User: The target is a bacterial nucleoside 2-deoxyribosyltransferase: MEKAYISISFKNRKKLDAEISALKEVLQKHNIRPQVFVDEYVFSPEQEKEMMEQATKDISESSLLIAELTEKAIGVGIEVGYAAALKIPVLYVKHKNAEYSKTIGGLSAKVISYENTEDLKKQLDQYLNLN

The starting antibody Fv, numbered sequentially along each chain, is: VH: EVQLVESGGGLVQPGGSLRLSCAASGFTISDYEIHWVRQAPGKGLEWVAEFFALVNRAYYADSVKGRFTISADTSKNTAYLQMNSLRAEDTAVYYCARGHDNWKLIFAQKYLAYWGQGTLVTVSS VL: DIQMTQSPSSLSASVGDRVTITCRASQSIFSRLAWYQQKPGKAPKLLIYSASTLQSGVPSRFSGSRSGTDFTLTISSLQPEDFATYYCQQVSLLPRTFGQGTKVEIK

Here is the predicted structure of the unmutated complex.
């Protein structure tokens, strides 16, 4: 089963339960396993090297990276750059009212600017049906 | 120019072993998935295995799992298919193939855009 | 495993004919399907990927379409070089199963 790495900061993860659930639901419908990295592991503050080693390994094993960047996060930006270097397609996901990042957009195969979770599901479903 | 050249086919007895090579040129083998597809004489195509050398990730068809191992030597830009415990039903032309370079598609690596010429493996006593 | 059922198994056609080959998946594979052409003694050649996208260098008389789990390869006007065996392959799930093939022969 192909895997999608969902890149989201730990801080933003807590704010976006509904959006992450929507992403998971649509990915699973399309036979793609969702991985929310920050949900799968617990790392102490002293384990930053181990954390990034695991994250880069998990990205390398993925067929898709979804970058949730409604709020800017340096860690998500780094993971986008890593995926792009490996020619792993990046989906840039943001709320329609959020500031657009040209740098992330330039590395992304698709930008999903959503109004609400139903719109997010619709746009992701449409992309996955065609790709 | 992207090229794949298989070698190492031949006649082998049941229970024997054989190693196929897939020499790549025109691209770096670790950047793409390499697939093995076989075709028994007069029969259709059968997917055998896929391999992504960058992360050493391999998947196999059930008919060969535990007997076949796919690997690569990045310094030689070559993939390998080690075939052990060979059976008569493994008799086929074996192709190696490379995934597509359309990086915008999630499944691009599964669309086999470049193929070698094939190498024949005959398992017979 | 996803079963791919091609029809017909073979067909006879004349140069200039419109040829349609179908492939049905046993479950949803979305658009994750490829079409290959194979001539005797040769490796397969990718014609169509992602159900409907034409591979570079493939003549425009070839096209692919999807309706649910049914996929169609169409050759709008058959040429002498198009007599071959055609295979579909689903790539949505492991194993990446092929259809049994459709042999297109001269009438």
């Amino acid at each position: 089963m192909e895997k999608a790495y969902i890149s989201i900061s730990f801080k933003n993860r807590k704010k976006l339960d509904a959006e992450i659930s929507a992403l998971k639901e649509v990915l699973q419908k399309h036979n793609i396993r969702p991985q929310v990295f920050v949900d799968e592991y617990v790392f102490s503050p002293e384990q930053e090297k181990e954390m990034m080693e695991q994250a880069t390994k998990d990205i390398s094993e993925s067929s898709l990276l979804i970058a949730e960047l409604t709020e800017k996060a340096i860690g998500v930006g780094i993971e986008v750059g890593y995926a792009a270097a490996l020619k792993i397609p990046v989906l840039y996901v943001k709320h329609k009212n959020a500031e657009y990042s040209k740098t992330i957009g330039g590395l992304s195969a698709k930008v999903i600017s959503y109004e609400n979770t139903e719109d997010l599901k619709k746009q992701l479903d449409q992309y996955l049906n065609l790709n | 120019e992207v090229q794949l050249v298989e070698s190492g086919g031949g006649l082998v007895q049941p229970g024997g072993s054989l190693r196929l090579s897939c020499a790549a040129s025109g691209f770096t083998i670790s950047d793409y998935e390499i697939h093995w597809v076989r075709q028994a004489p007069g029969k259709g195509l059968e997917w055998v295995a896929e391999f992504f050398a960058l992360v050493n990730r391999a998947y196999y068809a059930d008919s060969v799992k535990g007997r076949f191992t796919i690997s690569a030597d990045t310094s030689k830009n070559t993939a390998y298919l080690q075939m052990n415990s060979l059976r008569a039903e493994d008799t086929a032309v074996y192709y190696c193939a490379r995934g597509h370079d359309n990086w915008k598609l999630i499944f691009a690596q599964k669309y086999l855009a470049y193929w070698g010429q094939g190498t024949l493996v005959t398992v017979s006593s | 495993d996803i079963q791919m059922t091609q029809s017909p198994s073979s067909l006879s056609a004349s140069v200039g004919d419109r040829v349609t080959i179908t492939c049905r998946a046993s479950q949803s594979i979305f658009s994750r399907l490829a079409w290959y052409q194979q001539k005797p003694g040769k490796a397969p050649k990718l014609l169509i990927y992602s159900a409907s996208t034409l591979q570079s260098g493939v003549p425009s008389r070839f096209s692919g379409s999807r309706s649910g789990t049914d996929f169609t390869l169409t050759i709008s006007s058959l040429q002498p070089e198009d007599f071959a065996t055609y295979y579909c392959q689903q790539v949505s799930l492991l194993p990446r199963t092929f259809g049994q093939g459709t042999k297109v022969e001269i009438k």

All structures and binding effects are predictions from modelled interfaces, not measurements.

Which direction does predicted binding move with VH K110H and VL S31N?

Advisor: Downward. In the starting template, VH Lys110 forms a salt bridge with target Glu2, and VL Ser31 hydrogen-bonds to the backbone of target Asn129. Histidine is mostly uncharged and probably weakens the bridge, but this design cannot be placed reliably, so its contacts are unknown.

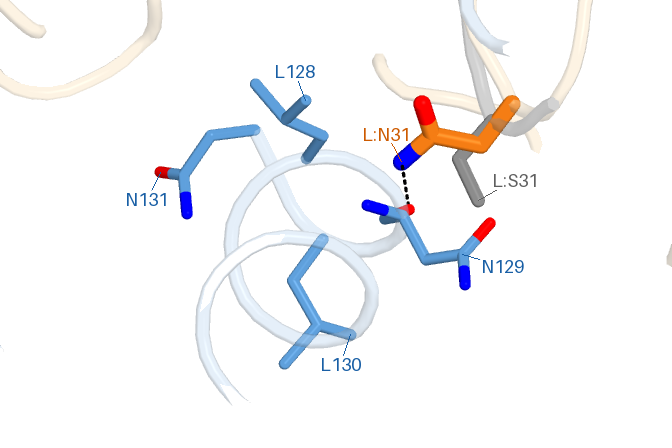
VL S31N near target Asn129, with the old side chain gray, the new one orange and the target blue. Dashes in these pictures mark polar contacts in a single prediction; only those that persist from model to model count as bonds in the text.

User: How do the predictions classify VH F52N with VL S50Y?

Advisor: Affinity-reducing. VH Phe52 only grazes target Ser60, as VL Ser50 does target Leu130 and Asn131. The new arrangement is uncertain, and those faint contacts do not explain the decline.

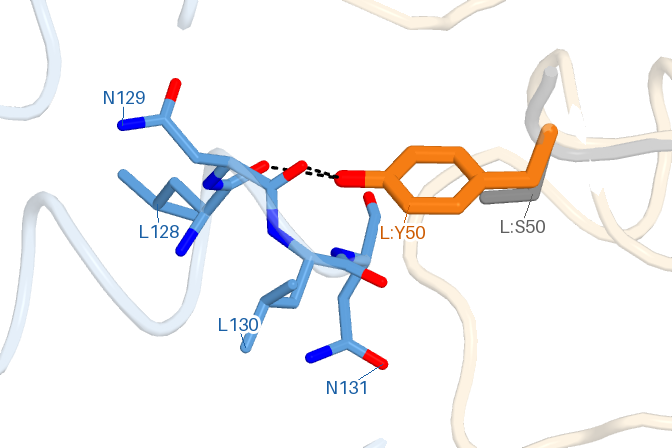
VL S50Y near target Leu130 and Asn131.

User: What's the predicted effect of VL S50F alone?

Advisor: Negative. No dependable structure emerges, though a bulky ring may fit poorly where the small serine skirts the target's C-terminus.

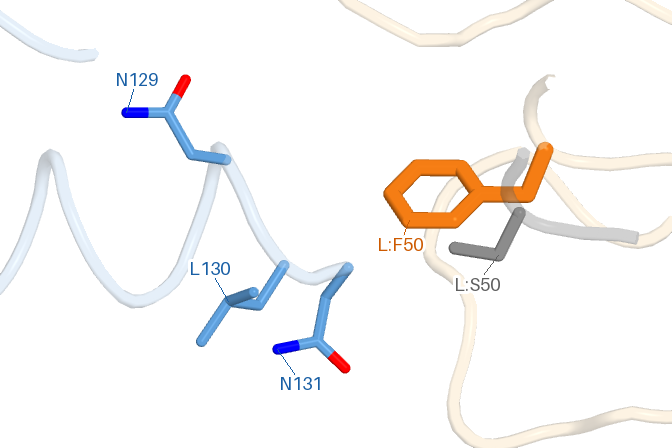
VL S50F near target Asn129, Leu130 and Asn131.

User: Where does modelled binding go with VH K110H and VL F30Y?

Advisor: Downward. The lysine paired with target Glu2 is removed again, while VL Phe30, which rests against target Lys29 and His30, gains a hydroxyl. The resulting geometry is unclear, and either edit could be responsible.

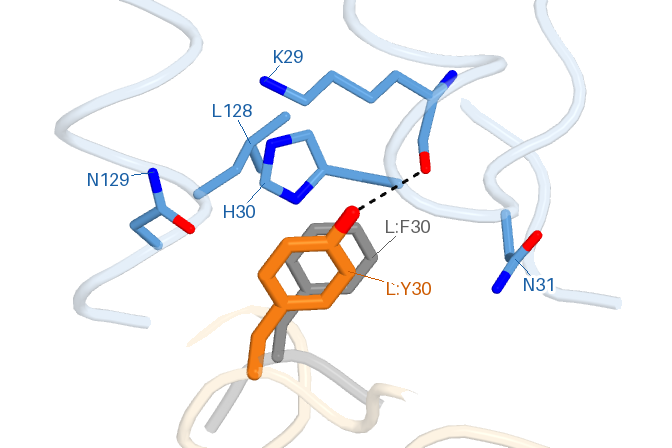
VL F30Y near target Lys29 and His30.

User: Classify the predicted effect of VH V55P with VL F30D.

Advisor: Strongly affinity-enhancing, and this becomes the template. VH Pro55 keeps valine's contacts with target Ser60 and Glu61. VL Asp30 leaves target Lys29, hydrogen-bonds to target His30 and lies against it and Asn129. A carboxylate plausibly suits this polar patch better than a phenyl ring, though neither edit is isolated.

Nearby, VL Ser31 gains a backbone hydrogen bond with target Asn129, while VL Arg32 loses its bond to the side chain of target His30.

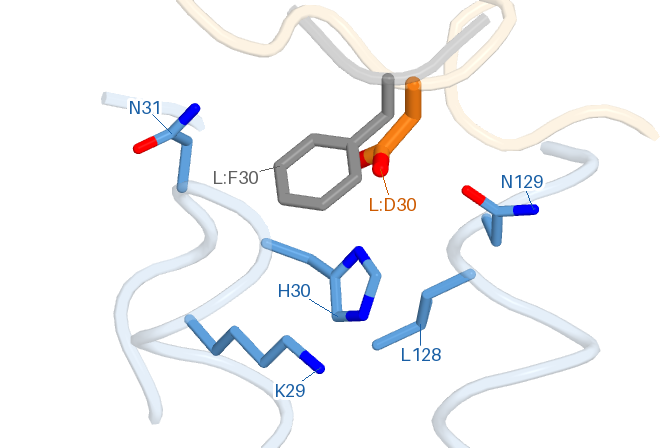
VL F30D near target His30 and Asn129.

User: What's the computed effect of VH F52Y with VH P55A?

Advisor: Positive, so both join the template. VH Phe52 has no lasting contact, whereas tyrosine leans on target Leu86 and hydrogen-bonds to its backbone, presumably through the added hydroxyl. VH Ala55 keeps target Ser60 but gives up Glu61. VH Leu54 and VH Asp31 also settle against target Leu86 and Lys87, respectively, suggesting that the pair seats these loops better.

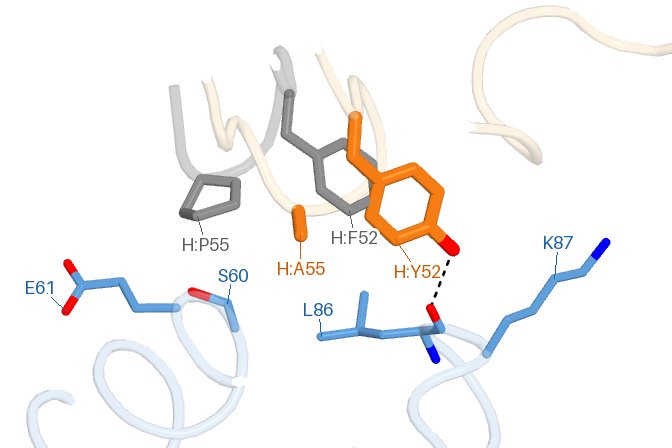
VH F52Y and P55A near target Ser60, Glu61 and Leu86.

User: Which way is binding expected to move with VL L94F?

Advisor: Upward, and the edit is carried forward. Leucine makes no consistent contact, while phenylalanine reaches target Met1 and Glu2. The larger ring likely helps by covering more of the target's N-terminus.

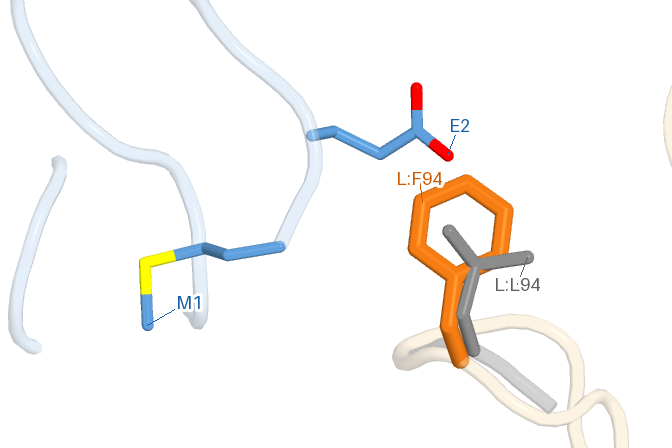
VL L94F near target Met1 and Glu2.

User: How is VH Y52D with VL S50M classified?

Advisor: Affinity-reducing, by prediction. VH Asp52 loses tyrosine's packing and hydrogen bond at target Leu86 and merely brushes target Ser60. VL Met50, like serine, hardly engages the target's C-terminus. VH Arg57 gains a salt bridge with target Glu61 but loses its bonds to the target backbone at Ser60 and Ser62. Aspartate may simply be too short to replace tyrosine.

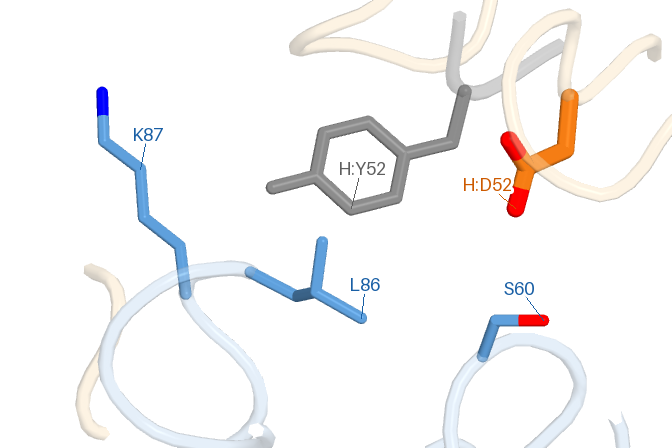
VH Y52D near target Ser60 and Leu86.

User: What's the modelled effect of VH A55V with VL D30Y?

Advisor: Strongly negative. VH Val55 keeps target Ser60 and adds Leu86. VL Tyr30 stays against target His30 and Asn129, but trades the His30 hydrogen bond for one to the backbone of target Lys29. Elsewhere, VH Lys110 loses its bridge to target Glu2, and VH Phe107 leaves target Ile32. The larger side chains may shift the binder, though their shares cannot be separated.

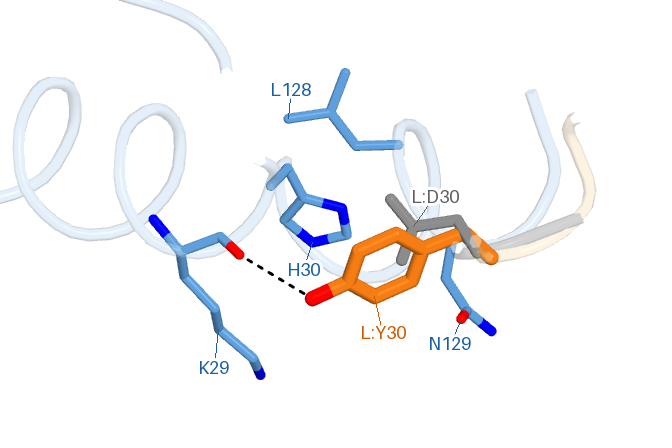
VL D30Y near target Lys29, His30 and Asn129.

User: Which direction does computed binding take with VL S28P?

Advisor: It stays about flat, and the template keeps serine. Both residues hydrogen-bond to target Asn31 through their backbone, which may be why the side chain matters little.

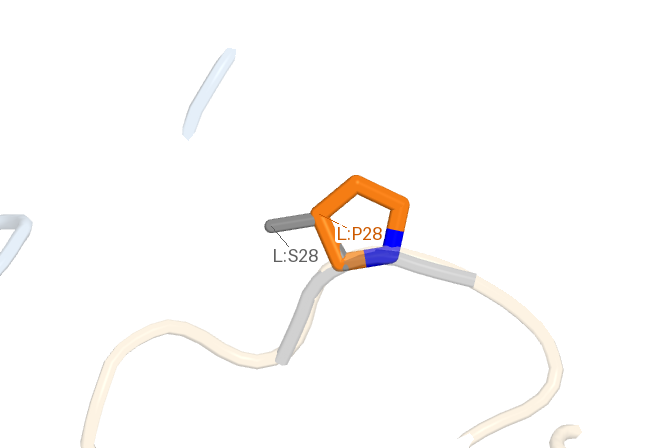
VL S28P, with no target residue close enough to draw.

User: Classify the expected effect of VH K104H with VL S31T.

Advisor: Affinity-reducing. VH position 104 is peripheral with either residue. VL Thr31 still bonds to the backbone of target Asn129, but loses serine's backbone-to-backbone bond there and its contact with target Leu130. VL Arg66 also releases that Asn129 backbone. Threonine's extra methyl may disturb a close fit, although the VH edit could contribute.

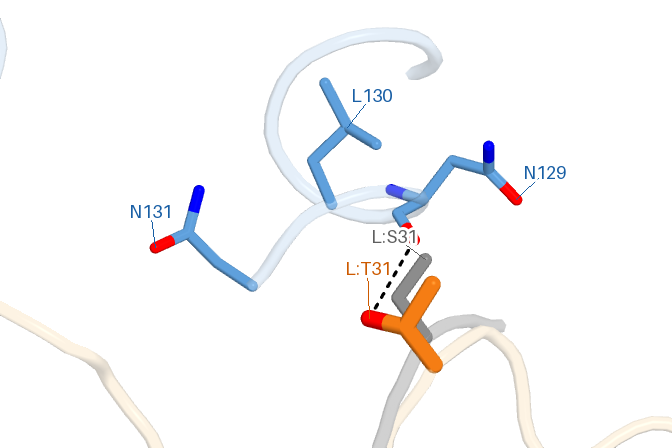
VL S31T near target Asn129 and Leu130.

User: Briefly, what's the predicted effect of VH L54M with VH I106S?

Advisor: Strongly negative. VH Met54 sits against target Leu86, as leucine does. VH Ile106 nestles among target Leu64, Pro89, Tyr127 and Asn131, whereas serine offers only a hydrogen bond to that tyrosine. Vacating this largely hydrophobic pocket is the likelier cause.

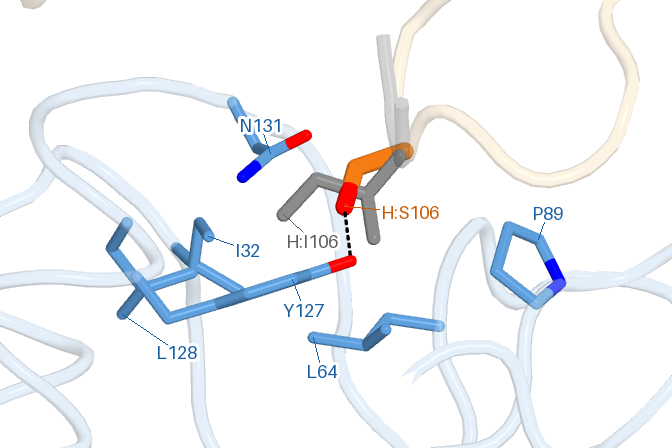
VH I106S near target Leu64, Pro89 and Tyr127.

User: Where does predicted binding move with VH R57T and VH I106Y?

Advisor: Sharply downward. VH Thr57 still touches target Glu61 but lacks arginine's bonds to the target backbone at Ser60 and Ser62. VH Tyr106 keeps most of isoleucine's partners, exchanging target Leu64 for Ile32. Meanwhile, VH Phe107 loses target Ile32, and VH Lys110 loses its salt bridge. Both lost hydrogen bonds and crowding by the ring could contribute.

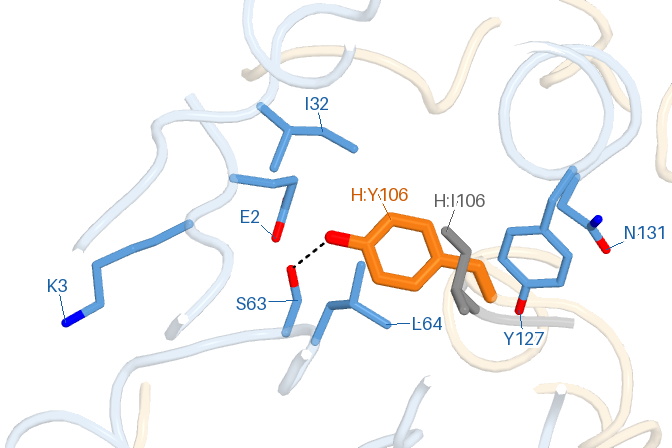
VH I106Y near target Ile32, Leu64 and Tyr127.

User: How do the predictions classify VH L54Q?

Advisor: Affinity-reducing. Glutamine retains leucine's contact with target Leu86, but a polar amide is probably a poorer partner for that nonpolar side chain. VH Ile106 also loses touch with target Asn131.

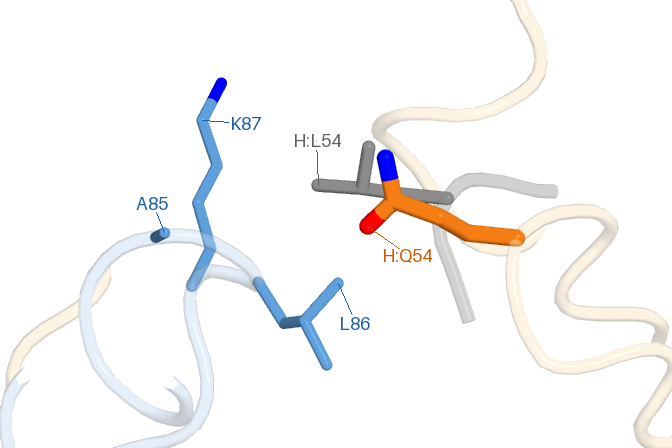
VH L54Q near target Ala85, Leu86 and Lys87.

User: Which design is best overall?

Advisor: The template carrying VH F52Y and V55A with VL F30D and L94F, predicted to bind far better than the start: VH: EVQLVESGGGLVQPGGSLRLSCAASGFTISDYEIHWVRQAPGKGLEWVAEFYALANRAYYADSVKGRFTISADTSKNTAYLQMNSLRAEDTAVYYCARGHDNWKLIFAQKYLAYWGQGTLVTVSS VL: DIQMTQSPSSLSASVGDRVTITCRASQSIDSRLAWYQQKPGKAPKLLIYSASTLQSGVPSRFSGSRSGTDFTLTISSLQPEDFATYYCQQVSLFPRTFGQGTKVEIK

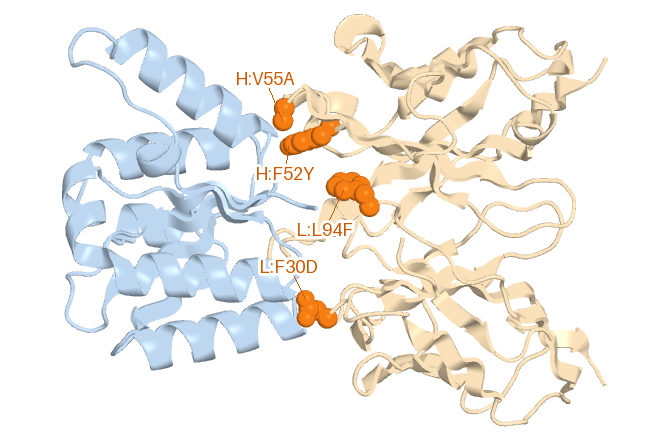
The final complex, with the target pale blue, the binder pale orange and side chains that differ from the start as orange spheres.

User: What does this target want from a binder?

Advisor: The predictions favor nonpolar packing: a branched aliphatic VH Ile106 among target Leu64, Pro89 and Tyr127, VH Leu54 and the hydrogen-bonding ring of VH Tyr52 at target Leu86, and aromatic VL Phe94 at target Met1.

Around these, they favor small VH Ala55 beside target Ser60, short polar VL Asp30 and VL Ser31 at target His30 and Asn129, long VH Arg57 reaching the target backbone, and positive VH Lys110 and VL Arg96 at target Glu2.

They disfavor glutamine at VH 54 and phenylalanine at VL 50. With less certainty, since the edits come in pairs, they also argue against serine or tyrosine at VH 106, short polar residues at VH 52 or 57, histidine at VH 110, tyrosine at VL 30 and enlarging VL Ser31.